Researcher: The target is the ferrous iron transporter FeoA-like domain-containing protein from Anaerocolumna: MSLALAGIGETRVIVDFTGKDEIKRHLQDMGFVKGESVKLLSENESGLILLVKGVRVAINKGLASKIMVA

The starting nanobody is: QVQLQESGGGLVQPGGSLRLSCAASGDVTDDWDFGWYRQAPGHQRELVAVKHDEGETDYTESVKGRFTISRDNARKMVYLQMNSLKPEDTAVYYCNAWNLDPWYSSDSLETYWGQGTQVTVSS

Backbone model:
Amino acid sequence: MSLALAGIGETRVIVDFTGKDEIKRHLQDMGFVKGESVKLLSENESGLILLVKGVRVAINKGLASKIMVA
Amino acid sequence: QVQLQESGGGLVQPGGSLRLSCAASGDVTDDWDFGWYRQAPGHQRELVAVKHDEGETDYTESVKGRFTISRDNARKMVYLQMNSLKPEDTAVYYCNAWNLDPWYSSDSLETYWGQGTQVTVSS
């Protein structure tokens, strides 16, 4: 499931990335790693605020849509 | 510039079906992503379906198995087939499109919205 579809307060685990290789590399450079837990703290039309490894990370919905979670 | 126009909304009984259409015009190409959002009275707008440019689709849990997003690139059309409709599906539905640049930063996203189409599910 795309991370962009997760509900507020949900914790999910990263299982894959989709999209072009440059997008996948960018996500990995931002610190998103398979097996890592992410929690959706808030979302709006501009993007999502996530909790990853105890750190708040802001990401737009386009990038979030390329992170696959379970 | 991109313009999006939704159509196909209406009043339907529980268990019924509707097909929403989104006509895209302007500088849209095959590598754009599309989504359908909905906003019920008193709620925030929520994403319910995504059609990725690479062809994959994803849905929120509440509509999975009932809704199908599809795209006709030749006609620049995006559709949302809604089956087994429930009263909780009542909302204004918005088509949304975006282009995710491979050199993209997290600070901004080029995105466009339609004006919305009302879907009402009641007995």
């Amino acid at each position: 499931m795309s991370l962009a579809l997760a509900g507020i307060g949900e914790t999910r685990v990263i299982v894959d990335f989709t999209g072009k290789d440059e997008i996948k590399r960018h996500l990995q450079d931002m610190g998103f790693v398979k097996g890592e837990s992410v929690k959706l703290l808030s979302e709006n039309e501009s993007g999502l605020i996530l909790l990853v490894k105890g750190v708040r990370v802001a990401i737009n919905k386009g990038l979030a849509s390329k992170i696959m979670v379970a | 510039q991109v313009q999006l126009q939704e159509s196909g909304g209406g009043l339907v009984q529980p268990g019924g079906s509707l097909r929403l259409s989104c006509a895209a015009s302007g500088d849209v190409t095959d590598d754009w992503d599309f989504g359908w959002y909905r906003q019920a009275p008193g709620h925030q707008r929520e994403l319910v379906a995504v059609k990725h440019d690479e062809g994959e689709t994803d849905y929120t849990e509440s509509v999975k198995g009932r809704f199908t997003i599809s795209r006709d690139n030749a006609r620049k059309m995006v559709y949302l087939q809604m089956n087994s409709l429930k009263p909780e599906d009542t909302a204004v539905y918005y088509c949304n499109a975006w282009n995710l640049d491979p050199w993209y930063s997290s600070d901004s996203l080029e995105t466009y919205w339609g004006q919305g189409t009302q879907v009402t599910v009641s007995s």

All structures and binding outcomes here are computed predictions, with nothing measured.

Numbering sequentially along each chain, what does P102->T in the binder's CDR3 do?

Modeller: Predicted affinity falls sharply. P102 rests against target K20 and E22, whereas the threonine mutant cannot be placed reliably. Threonine adds a hydroxyl and frees the backbone, so this spot may prefer a compact, nonpolar residue.

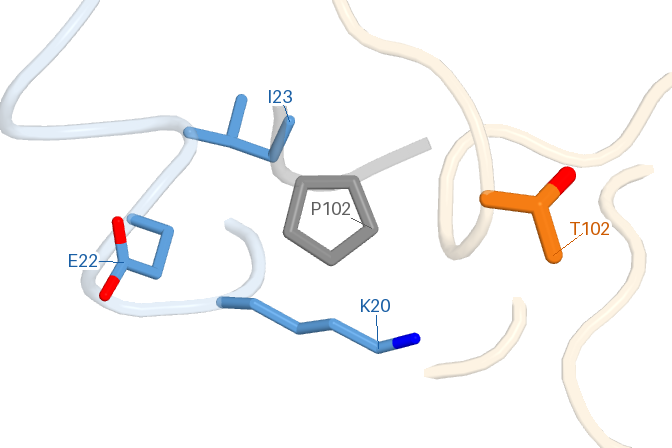
P102->T overlaid on the earlier pose, with the old side chain gray, the new one orange, and target K20, E22 and I23 blue. In every panel, a dashed line is a polar contact in that particular model; the description keeps to bonds found in a majority of the models.

Researcher: What about P102->Y at the same position?

Modeller: It ranks far worse than the start. No dependable binding mode emerges, so I can only infer that tyrosine is too large or polar for proline's place beside target K20 and E22.

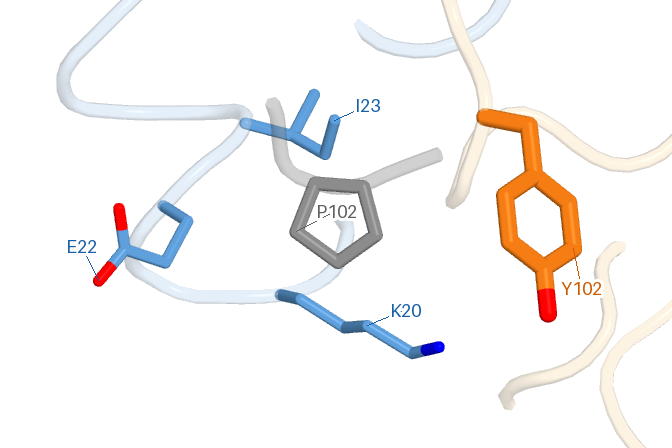
P102->Y overlaid on the earlier pose, near target K20, E22 and I23.

Researcher: Further along CDR3, how do S106->D and D107->I fare together?

Modeller: Predicted binding is essentially unchanged, so the start remains the current lead. Unlike D107, which has no stable partner, I107 lies against target I23, H26 and L63, with a backbone hydrogen bond to N60. Position 106 shifts from grazing target N60 to grazing H26. Binder D58 and L109 lose contact with target S2 and G62 respectively, perhaps offsetting the gain.

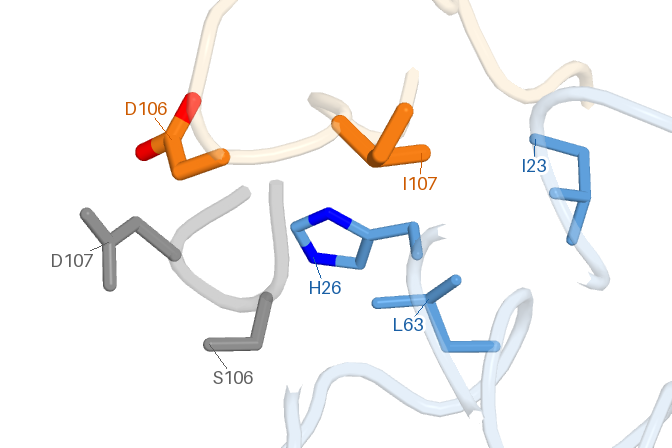
D107->I and S106->D near target I23, H26 and L63, with the old binder overlaid on the new pose.

Researcher: And L100->F, also in CDR3?

Modeller: That swap is predicted to diminish binding greatly. L100 nestles among the target's helical residues I23, G62, L63 and K66, and the mutant has no convincing placement. Phenylalanine is also hydrophobic, which suggests that size and shape matter here.

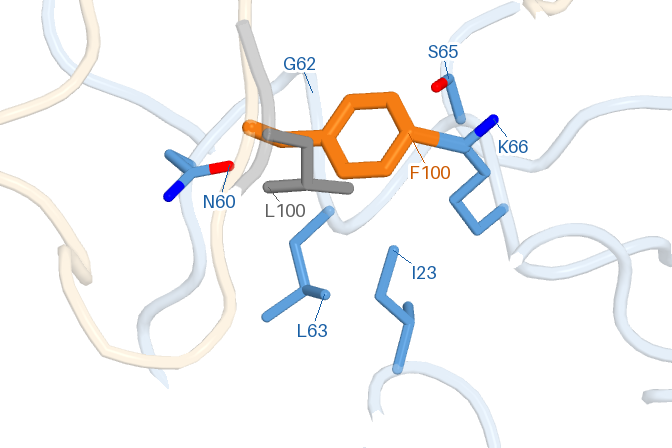
L100->F among target I23, G62, L63 and K66.

Researcher: What happens with the CDR3 pair N96->W and L100->N?

Modeller: The mutant is predicted to bind much more weakly, and its position is uncertain. It replaces both the asparagine that hydrogen-bonds to target K61 and the leucine that sits against target I23 and L63. Either bulk at 96 or polarity at 100 could be responsible.

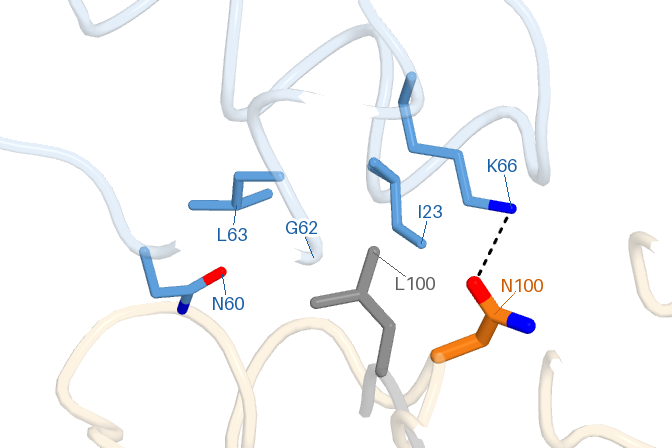
L100->N beside target I23, G62, L63 and K66.

Researcher: Suppose E56->S in CDR2 joins S105->P, S106->D and D107->I in CDR3?

Modeller: Predicted affinity rises, and this becomes the current lead. Where S105 only brushes target H26 and L63, P105 settles against I23, H26 and L63 and makes a backbone hydrogen bond to N60. Binder D106 also leans on target H26, while I107 has no lasting contact. Position 56 gives up a faint touch on target T18, and binder E54 loses its salt bridge to target K66. Proline plausibly covers the largely nonpolar patch while stiffening the loop, but its effect is not separated from the other swaps.

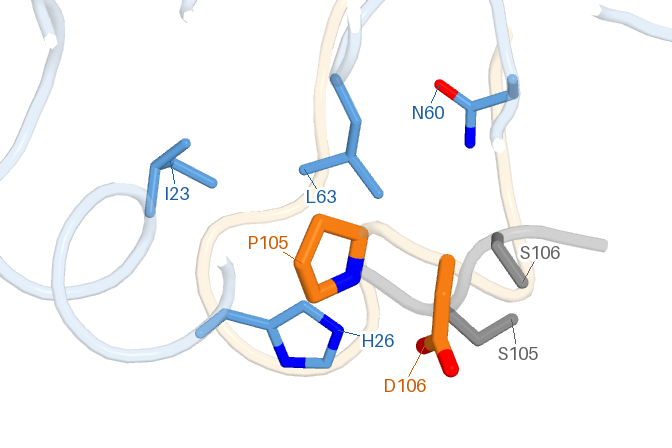
S105->P and S106->D near target I23, H26, N60 and L63, with the old binder overlaid on the new pose.

Researcher: From that lead, what comes of D31->L in CDR1, Y59->F in CDR2, and D106->G and L109->I in CDR3?

Modeller: Predicted binding is greatly reduced, with no trustworthy complex. In the lead, D31 forms a salt bridge with target K20, Y59 skims target M1 and L5, D106 meets target H26, and L109 covers target N60, K61 and G62. Lost charge or altered branching could hurt, but the swaps cannot be disentangled.

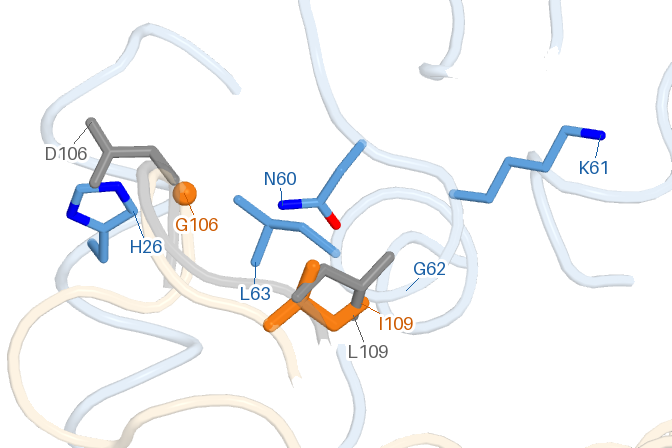
L109->I and D106->G with target H26, N60, K61 and G62.

Researcher: How about D53->Q, E54->Q and D58->S in CDR2, plus P102->A?

Modeller: This ranks far worse and finds no reliable placement. In the lead, the three acids supply a salt bridge to target K66, a hydrogen bond to T18 and contact with M1 and S2, respectively. Neutralizing them may be costly, though P102, now just grazing target E22 and I23, is also sensitive to change.

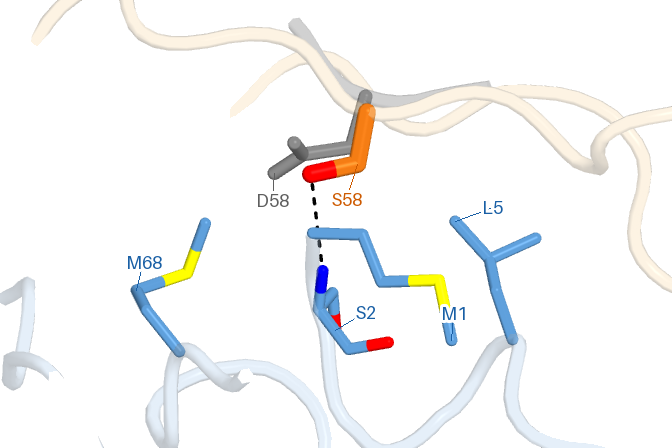
D58->S beside target M1, S2, L5 and M68.

Researcher: What does W32->F in CDR1 do alone?

Modeller: It is predicted to boost binding and joins the current lead. Neither aromatic residue has a persistent target contact, so the contacts don't explain the gain. The smaller ring might help the binder's own loops settle.

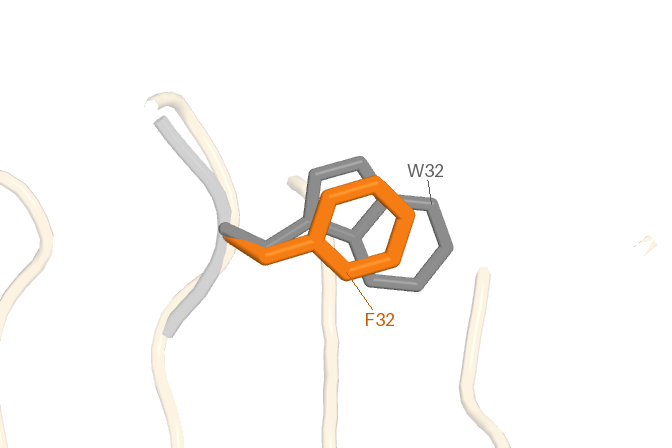
W32->F, with no target residue close enough to draw.

Researcher: And H52->N in CDR2?

Modeller: Predicted affinity falls steeply. H52 presses against target S65 and hydrogen-bonds to K66, while asparagine only skims those residues and T18. Binder T60 also loses target L5, and new contacts elsewhere with target G19, S2 and M30 do not compensate. Histidine's particular reach and polar ring seem to suit this site.

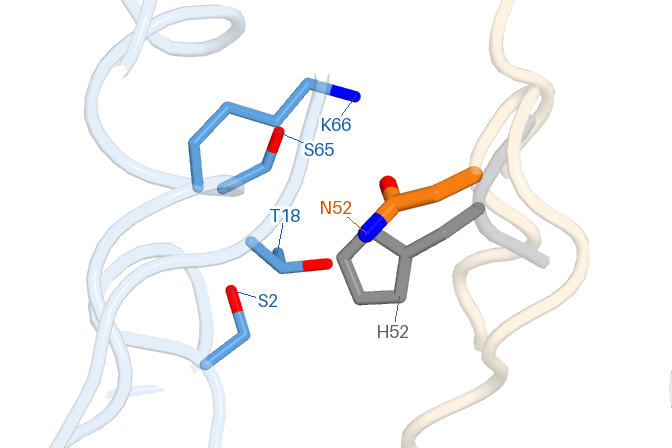
H52->N near target S2, T18, S65 and K66.

Researcher: What if D58->Y comes with W98->N, P105->M and D106->Q in CDR3?

Modeller: Much weaker binding is predicted, and the complex is poorly defined. The swaps disturb D58 by target M1 and S2, W98 over target K61 and G62, and P105 and D106 around target H26. Losing tryptophan's broad face or proline's rigidity may matter, but neither is isolated.

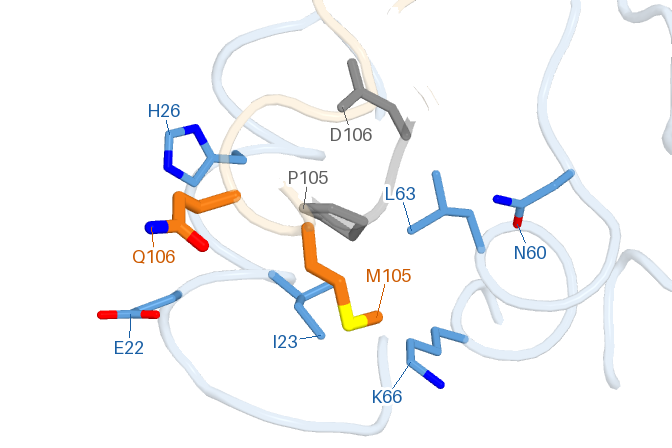
P105->M and D106->Q near target I23, H26, N60 and L63.

Researcher: How does the CDR2 pair H52->Y and Y59->K rank?

Modeller: Far worse than the current lead. Y52 stays against target S65 and hydrogen-bonds to its backbone and to S2, but histidine's bond to target K66 is gone. K59 only brushes target L5. Binder D58 trades close contact with target S2 for a bond to its backbone, and binder L109 loses target G62. Both replacements of H52 forfeit the K66 bond, suggesting it matters, although K59 may contribute here.

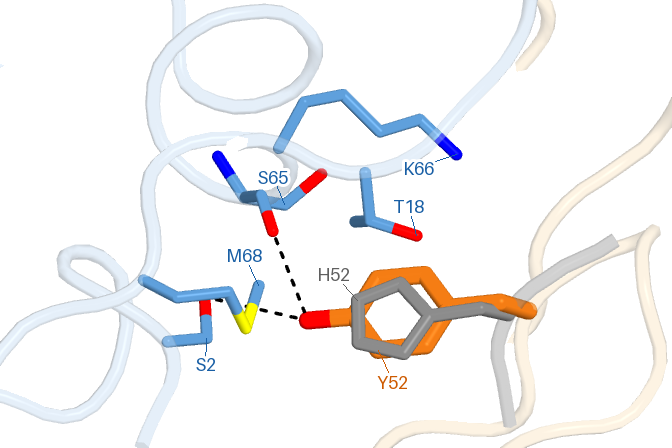
H52->Y with target S2, S65, K66 and M68.

Researcher: What about D58->S with S108->R in CDR3?

Modeller: Predicted binding is reduced. Serine makes only glancing contacts where D58 sits against target M1 and S2, and position 108 grazes target N60 either way. Binder I107 also takes over from P105 at target I23, H26 and N60. Either the shorter side chain at 58 or this loop shift could explain the drop.

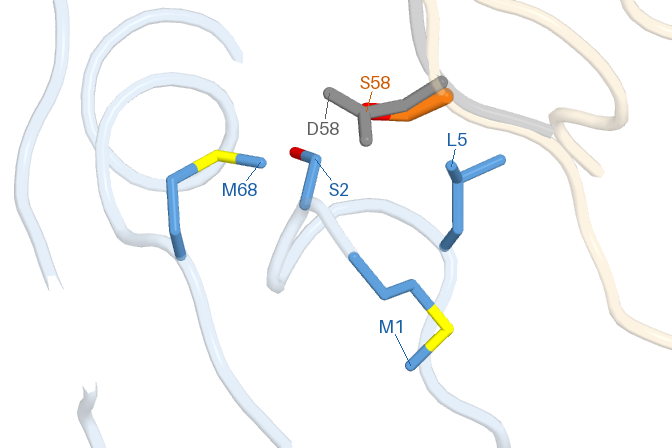
D58->S near target M1, S2, L5 and M68.

Researcher: And the single swap L109->E?

Modeller: It is predicted to bind more weakly. Leucine spans target N60, K61 and G62, while glutamate keeps N60 and hydrogen-bonds to the G62 backbone. Binder W98 gains a bond to target S65, but binder Y37 loses its bond to target K61, and binder H52 slips off S65. Nonpolar coverage appears to be worth more here than the new polar links.

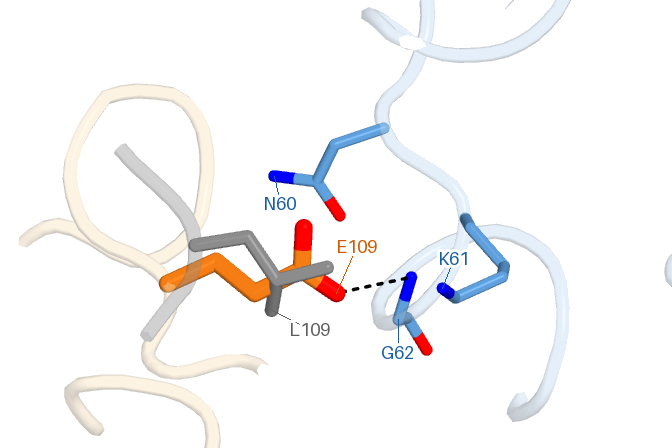
L109->E beside target N60, K61 and G62.

Researcher: What is the result of D53->G, D58->E, L100->R and P102->E?

Modeller: A large fall in predicted affinity, with no credible arrangement. The mutant removes D53, which in this lead forms salt bridges to target K20 and K66, and puts a positive charge where L100 meets target I23, L63 and K66. Both look unfavorable, though changing 58 near target M1 and 102 near target E22 could also contribute.

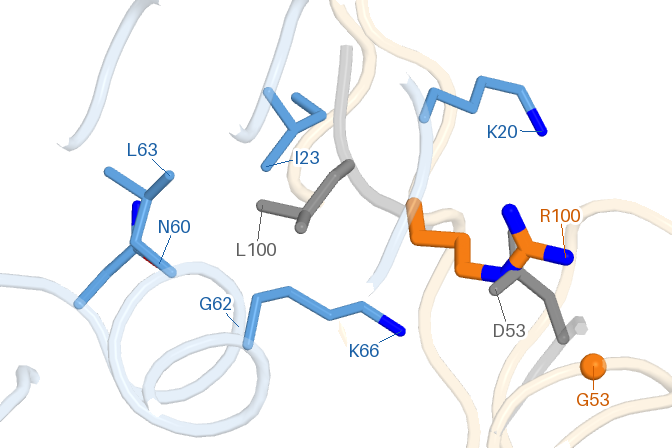
L100->R and D53->G overlaid on the earlier pose, near target K20, I23, L63 and K66.

Researcher: How do E54->D, D58->V, W98->F and I107->G fare?

Modeller: They rank far worse, leaving the binding mode unresolved. Smaller side chains may fail to reproduce E54's hydrogen bond to target T18 or W98's coverage of target K61 and G62. The acid beside target M1 and S2 also goes, and glycine could loosen the loop even though I107 has no regular target partner.

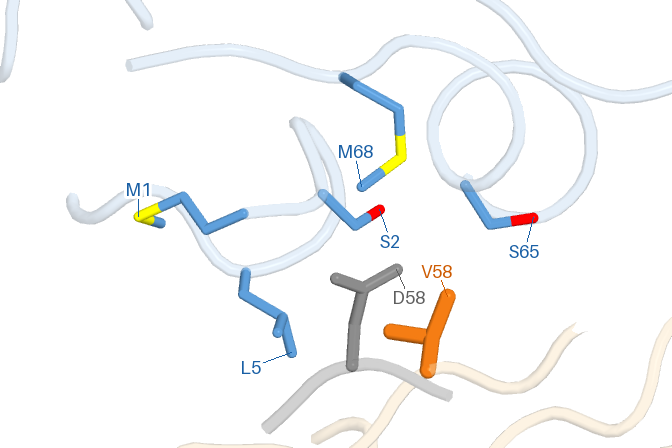
D58->V with target M1, S2, L5, S65 and M68.

Researcher: What about D33->S in CDR1 with S108->P in CDR3?

Modeller: This mutant is predicted to bind more tightly and becomes the current lead. Neither new residue holds a target contact, so D33's salt bridge to target K66 and S108's light touch on target N60 disappear. Binder D31 and E54 also lose their links to target K20 and T18. In exchange, binder P102 settles against target K20 and I23, and binder W103 against target E22. A better-seated CDR3 may outweigh the lost polar contacts, but neither swap can take sole credit.

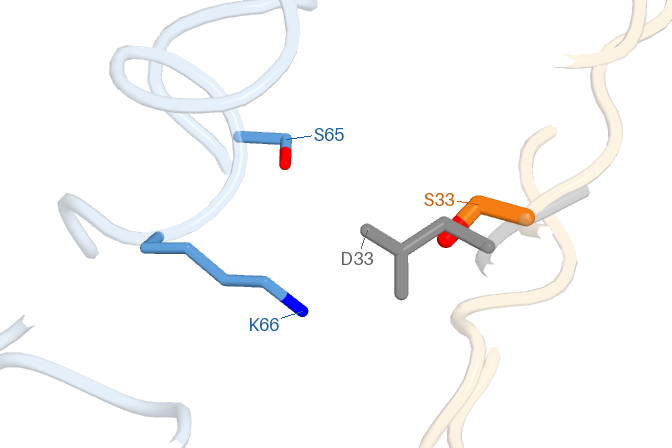
D33->S near target S65 and K66.

Researcher: And S33->D together with D58->V, W98->R and L109->Q?

Modeller: Predicted binding is strongly reduced, and no placement is dependable. Aspartate returns at the noncontacting position 33, but D58 beside target M1 and L5 is replaced, as are W98 and L109 against target K61. Arginine might repel that lysine, and glutamine offers less nonpolar surface than leucine.

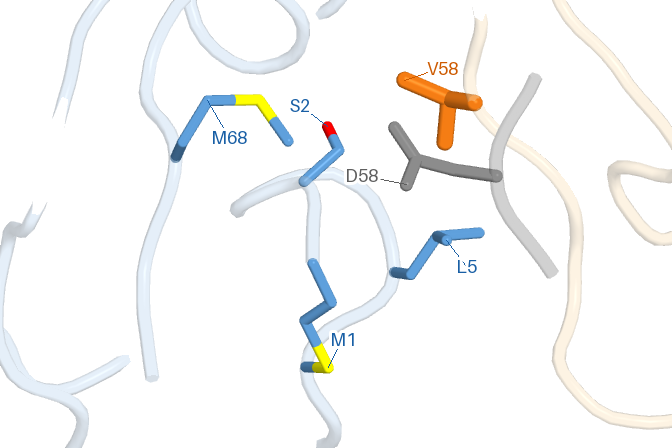
D58->V beside target M1, S2, L5 and M68.

Researcher: What do Y59->H and P102->V do?

Modeller: Predicted affinity stays about level, so neither is kept. Position 59 still grazes target L5, and V102 meets target K20 and E22 instead of K20 and I23. Binder I107 gains a backbone hydrogen bond to target N60, while binder W103 loses target E22. Tolerance of valine fits a preference for compact, nonpolar residues, although the background differs from that of the threonine and tyrosine mutants.

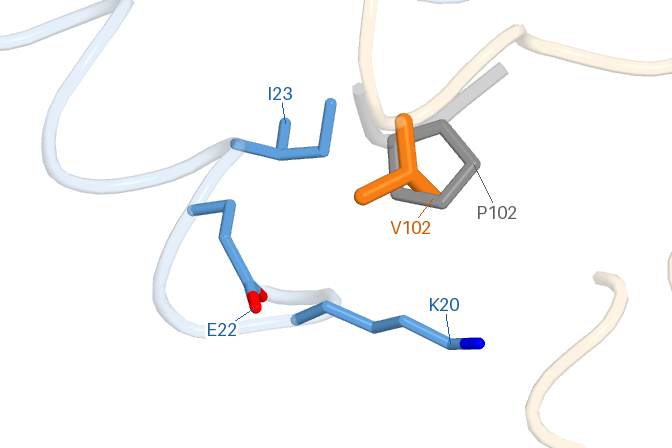
P102->V with target K20, E22 and I23.

Researcher: Which design is best overall?

Modeller: The one carrying W32->F, D33->S, E56->S, S105->P, S106->D, D107->I and S108->P. It ranks far better than the start, and its interface is predicted with moderate confidence. Its sequence is: QVQLQESGGGLVQPGGSLRLSCAASGDVTDDFSFGWYRQAPGHQRELVAVKHDEGSTDYTESVKGRFTISRDNARKMVYLQMNSLKPEDTAVYYCNAWNLDPWYPDIPLETYWGQGTQVTVSS

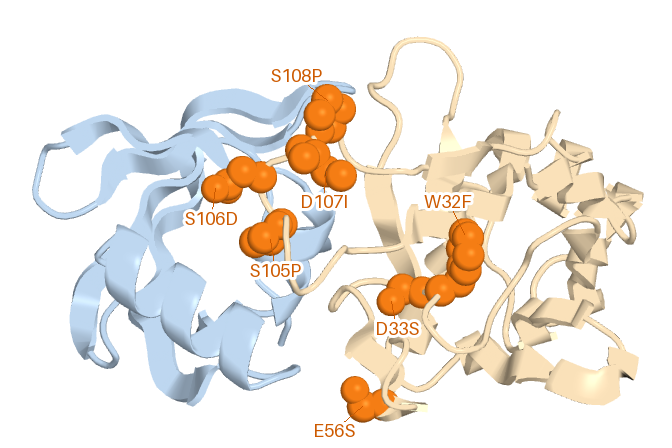
The final complex, with the target pale blue, the binder pale orange and side chains that differ from the start as orange spheres.

Researcher: So what does this target want from a binder?

Modeller: The predictions favor a closely fitted, largely nonpolar CDR3 against the target's helices. That means leucine at 100 among target I23, G62, L63 and K66, leucine at 109 over target N60 to G62, and a compact nonpolar residue at 102 beside target K20. P105 against target I23, H26 and L63, and W98 against target K61, also look useful, though they change only in combinations.

Polar partners surround this core. Binder D53 and E54 pair with target K66, binder Y37 and N96 hydrogen-bond to target K61, and binder D106 bonds to target H26. Binder L47, V50, D58 and T60 cover target L5. Histidine is favored at 52, although it is not among the final design's main contacts.

The predictions argue against phenylalanine at 100, threonine or tyrosine at 102, glutamate at 109, and replacing several established contacts at once. New hydrogen bonds do not guarantee a better rank, and not every salt bridge needs keeping. Positions without target contacts, such as 32, can also improve predicted binding.